The starting design was a 125-residue nanobody that sat against a mostly helical patch of its target, a TfoX N-terminal domain-containing protein from an unclassified Limnohabitans. All structures and outcomes here came from prediction, and no affinity was measured.

Target: MSTSREFINFLHEVFEQFGPIQAKRMFGGYGIYHDGLMFGLVVANQLYLKVDEDNRSFFTDLQLDPFIFEMKGKPVHLSYHQAPASLMDEREVAALWARRSWEAAWRAQAAKAQQSARAKARKRLPSSS

Starting design: QVQLVESGGGLVQAGGSLRLSCAASGRTSSIILMGWFRQAPGKEREFVAAIFLSSGSAYYADSVKGRFTISRDNAKNTVYLQMNSLKPEDTAVYYCAANDKPKGPYPDPEAYAYWGQGTQVTVSS

The two are predicted to dock like this:
């Protein structure tokens, strides 16, 4: 079942205490962004939130399962887990969970930026060093 | 642009406590992450603690876990470092740092765009 426009429009209200969000179309769903960082994923009217080592326990303690999809016959685990059901009904809960996942997206981007800088530095090292 | 000013350093006996403050001014609404680093003579600047201003999520170097607490007061654009059970090896210049972009991981001093002048903490045995 595809994601409805009504569900996406509702998320703007759900996250009003967190801040503005942007929904961007992806294969089979939507990426949910704030300030250029993707912190959420919507597939079939279900919201998933970004997870990393620092925030994982919030999700696993509530038995919120990872998003899994198939690519080339193999399961792929994205670093996104089910959002808690109460998020959709409680603005303060939504803001708390969005901040946790947005900060995970920040950490992921920071790690990517460092890796890219190290790769460029290695290519530019002089041979006489 | 962002300016950071540390205060609260000084001389204290081992086992004592100090509270450092870092006041931010300028374009403070852009700041996402603030932290504390320290540098002893002849050593590289090392990570102490960091805090995300929005969530209050805090991180610590292993050497200070359980003894130091980072906190923030967003209304005053200030972060604090409460240092308890101080040891002589905590003696260093303590620097406040701030970051507005995800340039690198929070323990890496190269990830931070803004730095204070530093405040001396001296722990006597």
């Amino acid at each position: 079942m595809s994601t409805s426009r009504e569900f996406i429009n509702f998320l703007h209200e759900v996250f009003e205490q967190f801040g503005p969000i942007q929904a961007k179309r992806m294969f089979g769903g939507y990426g949910i962004y704030h300030d250029g960082l993707m912190f959420g994923l919507v597939v079939a009217n279900q919201l998933y939130l970004k997870v990393d080592e620092d925030n994982r326990s919030f999700f696993t303690d509530l038995q919120l399962d990872p998003f899994i999809f198939e690519m080339k016959g193999k399961p792929v685990h994205l670093s996104y887990h089910q959002a808690p059901a109460s998020l959709m009904d409680e603005r303060e809960v939504a803001a708390l969970w969005a901040r946790r996942s947005w900060e995970a997206a920040w950490r992921a981007q920071a790690a990517k930026a460092q890796q890219s800088a190290r790769a460029k530095a290695r290519k530019r090292l002089p041979s006489s060093s | 642009q962002v300016q950071l000013v540390e205060s609260g350093g000084g001389l204290v006996q081992a086992g004592g406590s100090l509270r450092l403050s870092c006041a931010a001014s300028g374009r403070t609404s852009s700041i996402i992450l603030m932290g504390w680093f320290r540098q002893a003579p002849g050593k590289e600047r090392e990570f102490v603690a960091a805090i995300f201003l929005s969530s209050g999520s805090a991180y610590y170097a292993d050497s200070v876990k359980g003894r130091f607490t980072i906190s923030r007061d967003n209304a005053k654009n200030t972060v604090y470092l409460q240092m308890n059970s101080l040891k002589p090896e905590d003696t260093a210049v303590y620097y406040c740092a701030a970051n507005d972009k995800p340039k690198g991981p929070y323990p890496d001093p190269e990830a931070y765009a803004y730095w204070g002048q530093g405040t001396q903490v001296t722990v006597s045995s």

Residues are numbered sequentially along each chain, not by an antibody scheme. In the binder's CDR1, I32 lay against target W102 and W106. In CDR2, F52 rested on target E103 and W106, while binder S54, S55 and Y59 hydrogen-bonded to target R99, E103 and R107, respectively. In CDR3, P102 covered target W106, Q109 and A110, and binder P105 and D108 both met target Q114. Each step made one substitution in the incumbent, the best design up to that point.

## Step 1: G104S

With G104S in CDR3, computed binding went down sharply. The glycine had only grazed target A110, and the serine variant could not be placed with confidence. Glycine allows backbone angles that other residues resist, so the loop may have needed that freedom, or lacked room for a side chain. G104 stayed.

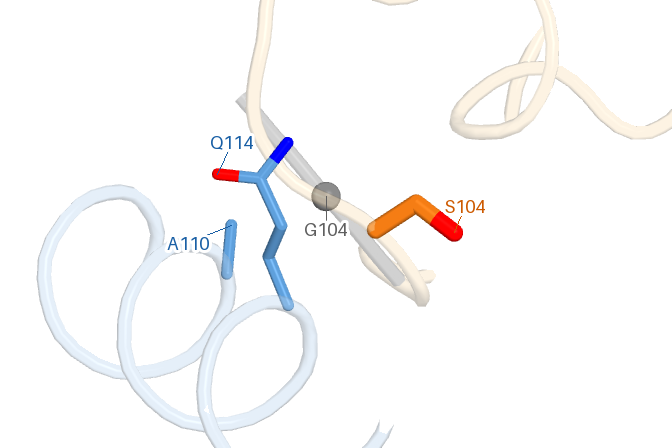
G104S overlaid on the incumbent's pose near target A110 and Q114, with the old side chain gray, the new one orange and target residues blue. Dashes in these pictures mark polar contacts in a single prediction; only those that persist from model to model count as bonds in the text.

## Step 2: P105V

P105V, one position along, sent computed binding far down. The proline had leaned on target Q114, whereas valine left no reliable model of the complex. Valine branches right beside the backbone, and that shape may have fitted this part of CDR3 poorly. The starting design remained the incumbent.

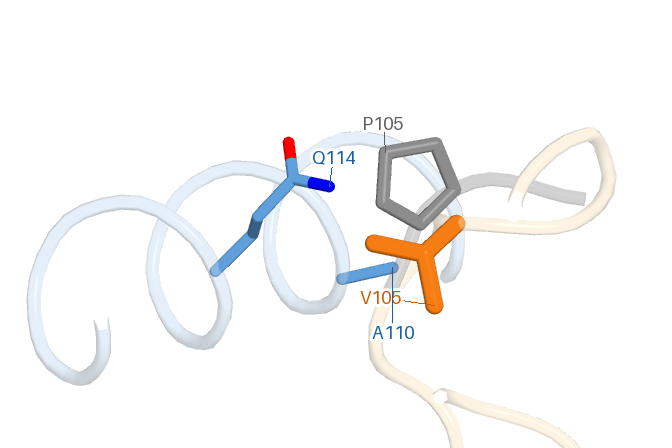
P105V overlaid on the incumbent's pose, with target A110 and Q114.

## Step 3: D108N

Computed binding fell steeply with D108N in CDR3. The aspartate had hydrogen-bonded to target Q114, and with asparagine the binder's placement became uncertain. Asparagine is similar in size and can also hydrogen-bond, which suggests that the negative charge or the pair of acceptor oxygens mattered. The aspartate was retained.

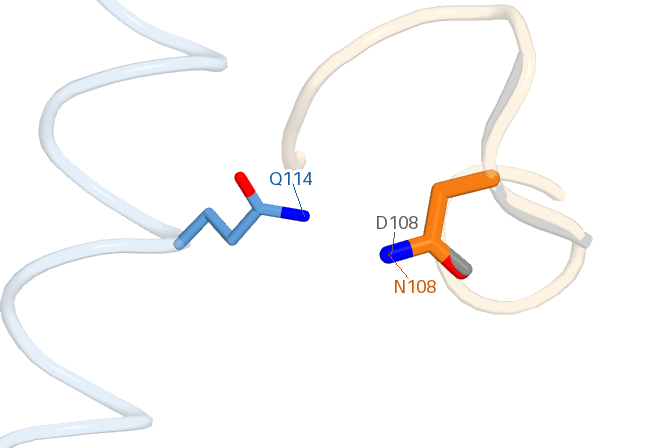
D108N overlaid on the incumbent's pose, with target Q114.

## Step 4: S57I

S57I in CDR2 raised computed binding. The serine had made only a glancing contact with target E103, while isoleucine settled against target F58. A small polar residue had given way to a hydrophobic one able to cover part of an aromatic ring, the likely source of the gain. This design became the incumbent.

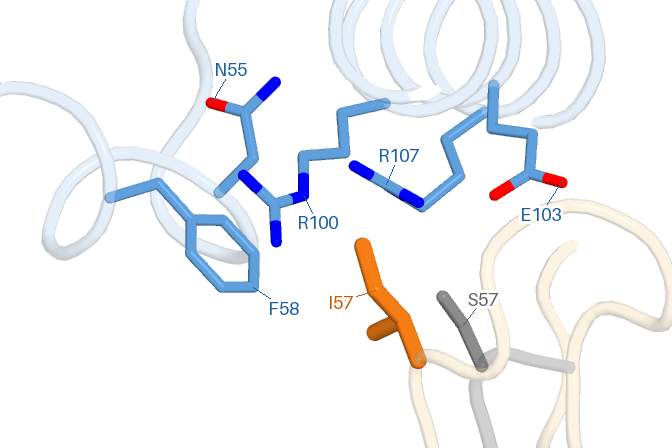
S57I with target N55, F58, R100, E103 and R107.

## Step 5: S55F

After S55F in CDR2, computed binding went down. The serine had made two hydrogen bonds to target E103, one involving backbone. Phenylalanine instead lay against target L96, R99, R100 and E103, and the whole binder shifted.

Binder S54 switched its hydrogen bond from target R99 to E103, binder Y59 moved its packing from target D54 to R107, and binder I57 picked up target D54. Binder N99 also lost its contact with target W106. The new packing apparently did not repay these losses, and the serine stayed.

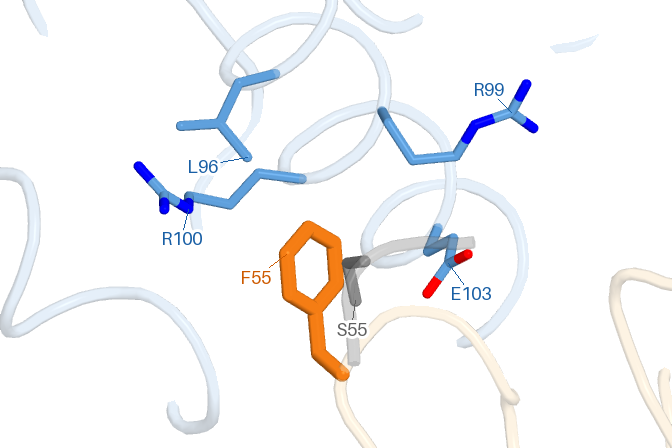
S55F with target L96, R99, R100 and E103.

## Step 6: S55D

At the same position, S55D drove computed binding far down. Where serine had hydrogen-bonded to target E103, aspartate yielded no trustworthy pose. It would have put one negative charge beside another, making repulsion a plausible cause. The substitution was dropped.

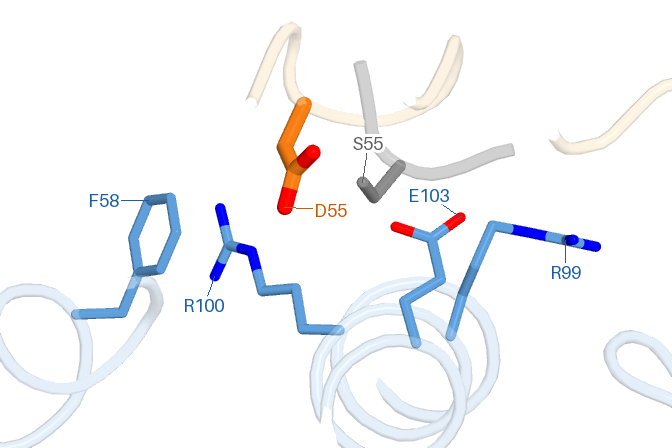
S55D with target F58, R99, R100 and E103.

## Step 7: K103R

Computed binding went up with K103R in CDR3. Lysine and arginine both carry a positive charge, and each only brushed target A110, A113 and Q114, so the contacts did not explain the gain. R103 joined I57 in the incumbent.

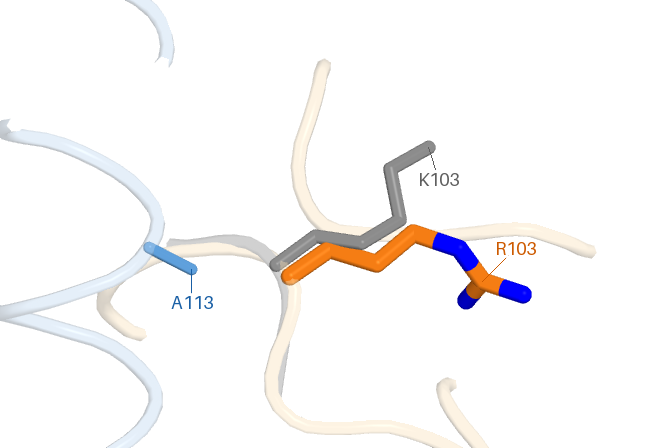
K103R with target A113.

## Step 8: P105Q

P105Q in CDR3 lifted computed binding. Glutamine kept the proline's contact with target Q114 and added one with target A111. Unlike the valine tried earlier, it is long and unbranched near the backbone, which probably let it reach further across the helix. Q105 was carried forward.

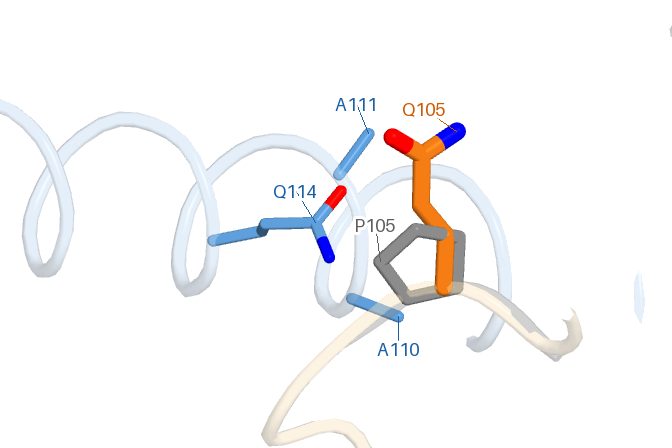
P105Q with target A110, A111 and Q114.

## Step 9: I57M

Back in CDR2, I57M moved computed binding up. Isoleucine had rested on target F58, whereas methionine lay against target D54 and N55. Its longer, more flexible side chain may have followed this edge of the site better while remaining nonpolar. M57 replaced I57 in the incumbent.

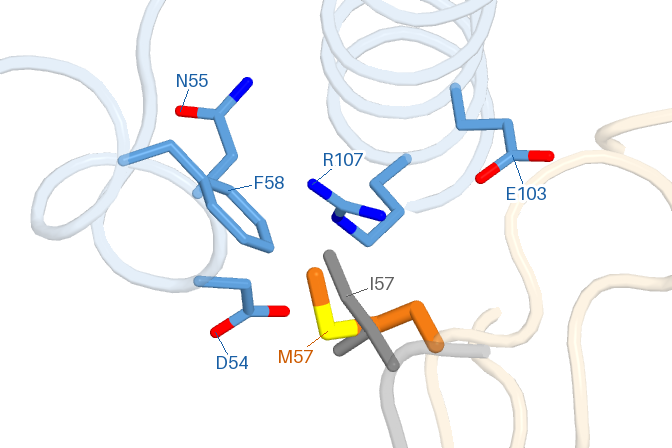
I57M with target D54, N55, F58, E103 and R107.

## Step 10: R103W

R103W in CDR3 brought a large drop in computed binding. Arginine had merely skimmed target A110, A113 and Q114, yet the tryptophan variant could not be positioned reliably. Since lysine and arginine were both accommodated, the position may have suited a flexible, charged chain better than a rigid aromatic one. The binder kept R103.

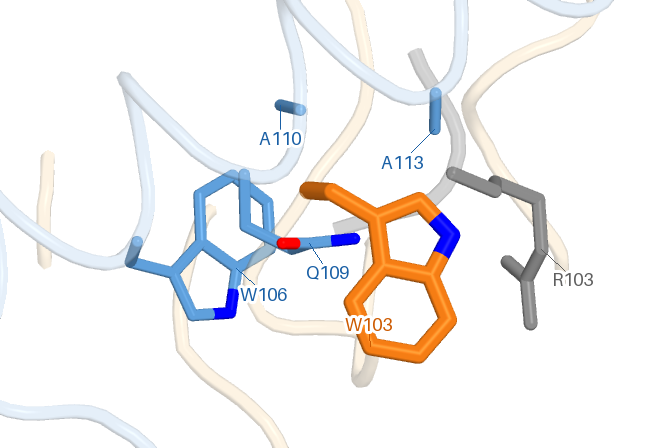
R103W overlaid on the incumbent's pose, with target W106, Q109, A110 and A113.

## Step 11: I32L

Computed binding went down a long way with I32L in CDR1. Leucine touched target W102 and W106 just as isoleucine had, but binder N99 lost its contact with target W106. Moving the side chain's branch may have disturbed the fit around that tryptophan, though the contacts only partly explained so large a fall. Isoleucine stayed.

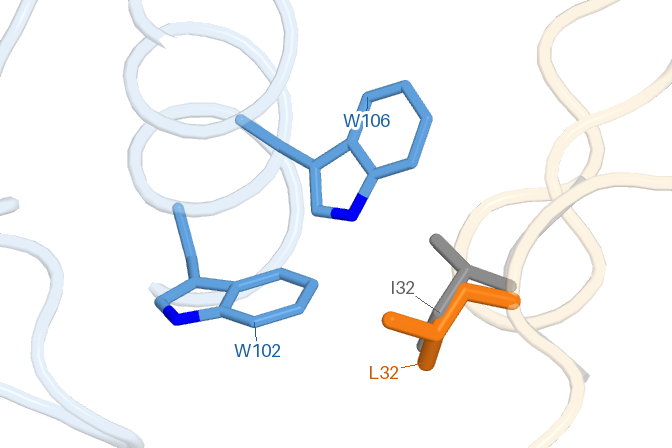
I32L with target W102 and W106.

## Step 12: S55H

With S55H in CDR2, computed binding dropped heavily. The serine had been hydrogen-bonded to target E103, and no dependable arrangement emerged for histidine. Although histidine can hydrogen-bond too, its ring would hold the donor further out. Together with phenylalanine and aspartate, it pointed to a need for a small, neutral hydroxyl side chain. The incumbent stood.

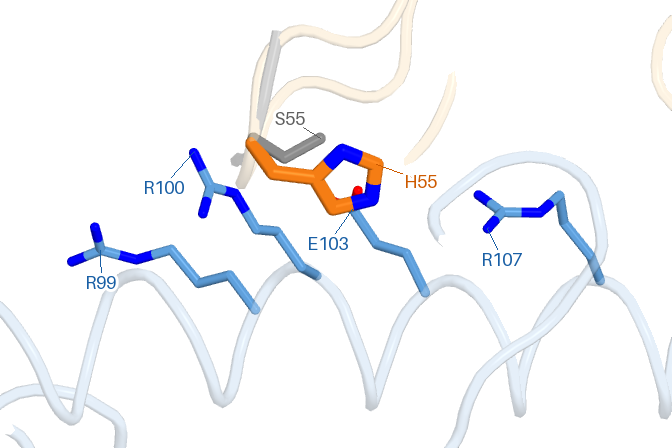
S55H overlaid on the incumbent's pose, with target R99, R100, E103 and R107.

## Step 13: K101A

K101A in CDR3 left computed binding about level. Both lysine and alanine made only faint contact with target W106, so the long chain and its charge seemed to contribute little. With no clear gain, the incumbent kept K101.

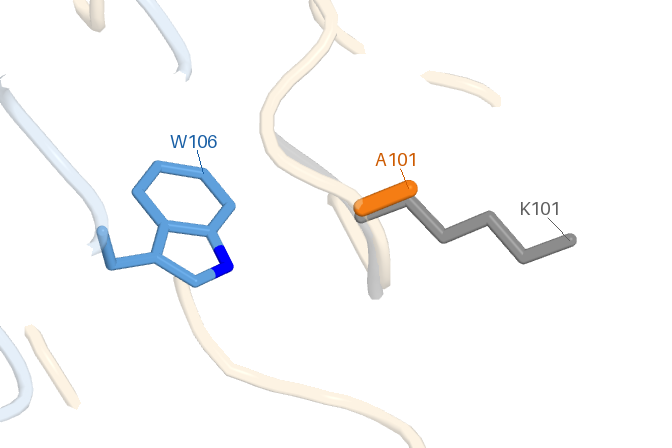
K101A with target W106.

## Step 14: F52Y

F52Y in CDR2 lowered computed binding. The incumbent's phenylalanine lay against target E103, W106 and R107, and tyrosine met the same residues, leaving the loss unexplained by contacts. One possibility is that the added hydroxyl was shielded from water without finding a partner. F52 was retained.

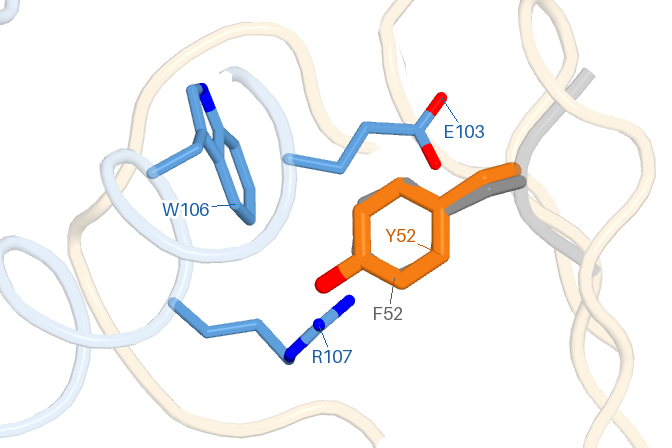
F52Y with target E103, W106 and R107.

## Step 15: P102G

Computed binding plunged with P102G in CDR3. The proline had nestled against target W106, Q109 and A110, while the glycine variant had no convincing placement. Removing the ring took away both a packing surface and a restraint on the backbone, and either could have mattered. The proline stayed.

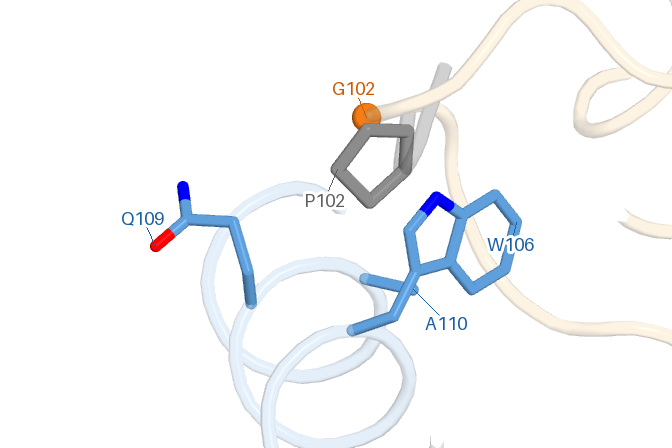
P102G overlaid on the incumbent's pose, with target W106, Q109 and A110.

## The final design

The best design was the incumbent from step 9, which differed from the start by S57M (by way of isoleucine), K103R and P105Q. Its computed binding was far above the starting design's, and its interface was predicted with confidence.

Final design: QVQLVESGGGLVQAGGSLRLSCAASGRTSSIILMGWFRQAPGKEREFVAAIFLSSGMAYYADSVKGRFTISRDNAKNTVYLQMNSLKPEDTAVYYCAANDKPRGQYPDPEAYAYWGQGTQVTVSS

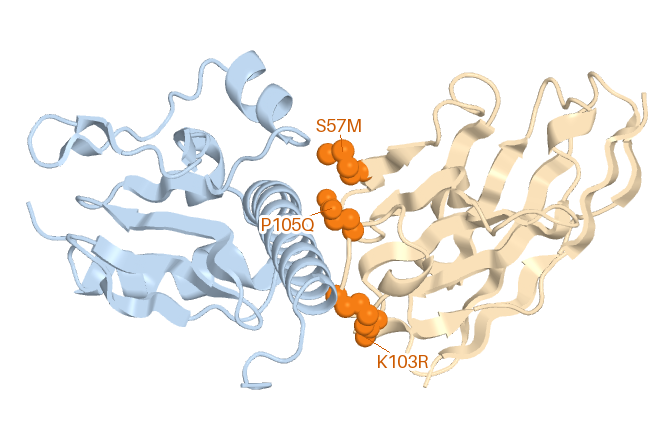
The final complex, with the target pale blue, the binder pale orange and side chains that differ from the start as orange spheres.

## What this target wants

The modelled interface centered on target W106, which was surrounded by binder I32, L33, F52, N99 and P102. Here the predictions favored closely fitted nonpolar side chains on the binder: isoleucine at 32, phenylalanine at 52 and proline at 102.

Hydrogen bonds flanked this core, running from binder S54 to target R99, binder S55 to target E103, binder Y59 to target D54 and R107, and binder D108 to target Q114. Serine at 55 and aspartate at 108 outperformed each replacement tried, while binder positions 33, 54, 59 and 99 went untested.

The predicted gains came around the edges, from long, flexible side chains: methionine at binder position 57, arginine at 103 and glutamine at 105. Binder position 101 tolerated alanine. The predictions favored keeping the binder's glycine at 104 and avoiding rings or a negative charge at 55, tryptophan at 103, valine at 105, and even mild-looking substitutions such as I32L, F52Y and D108N.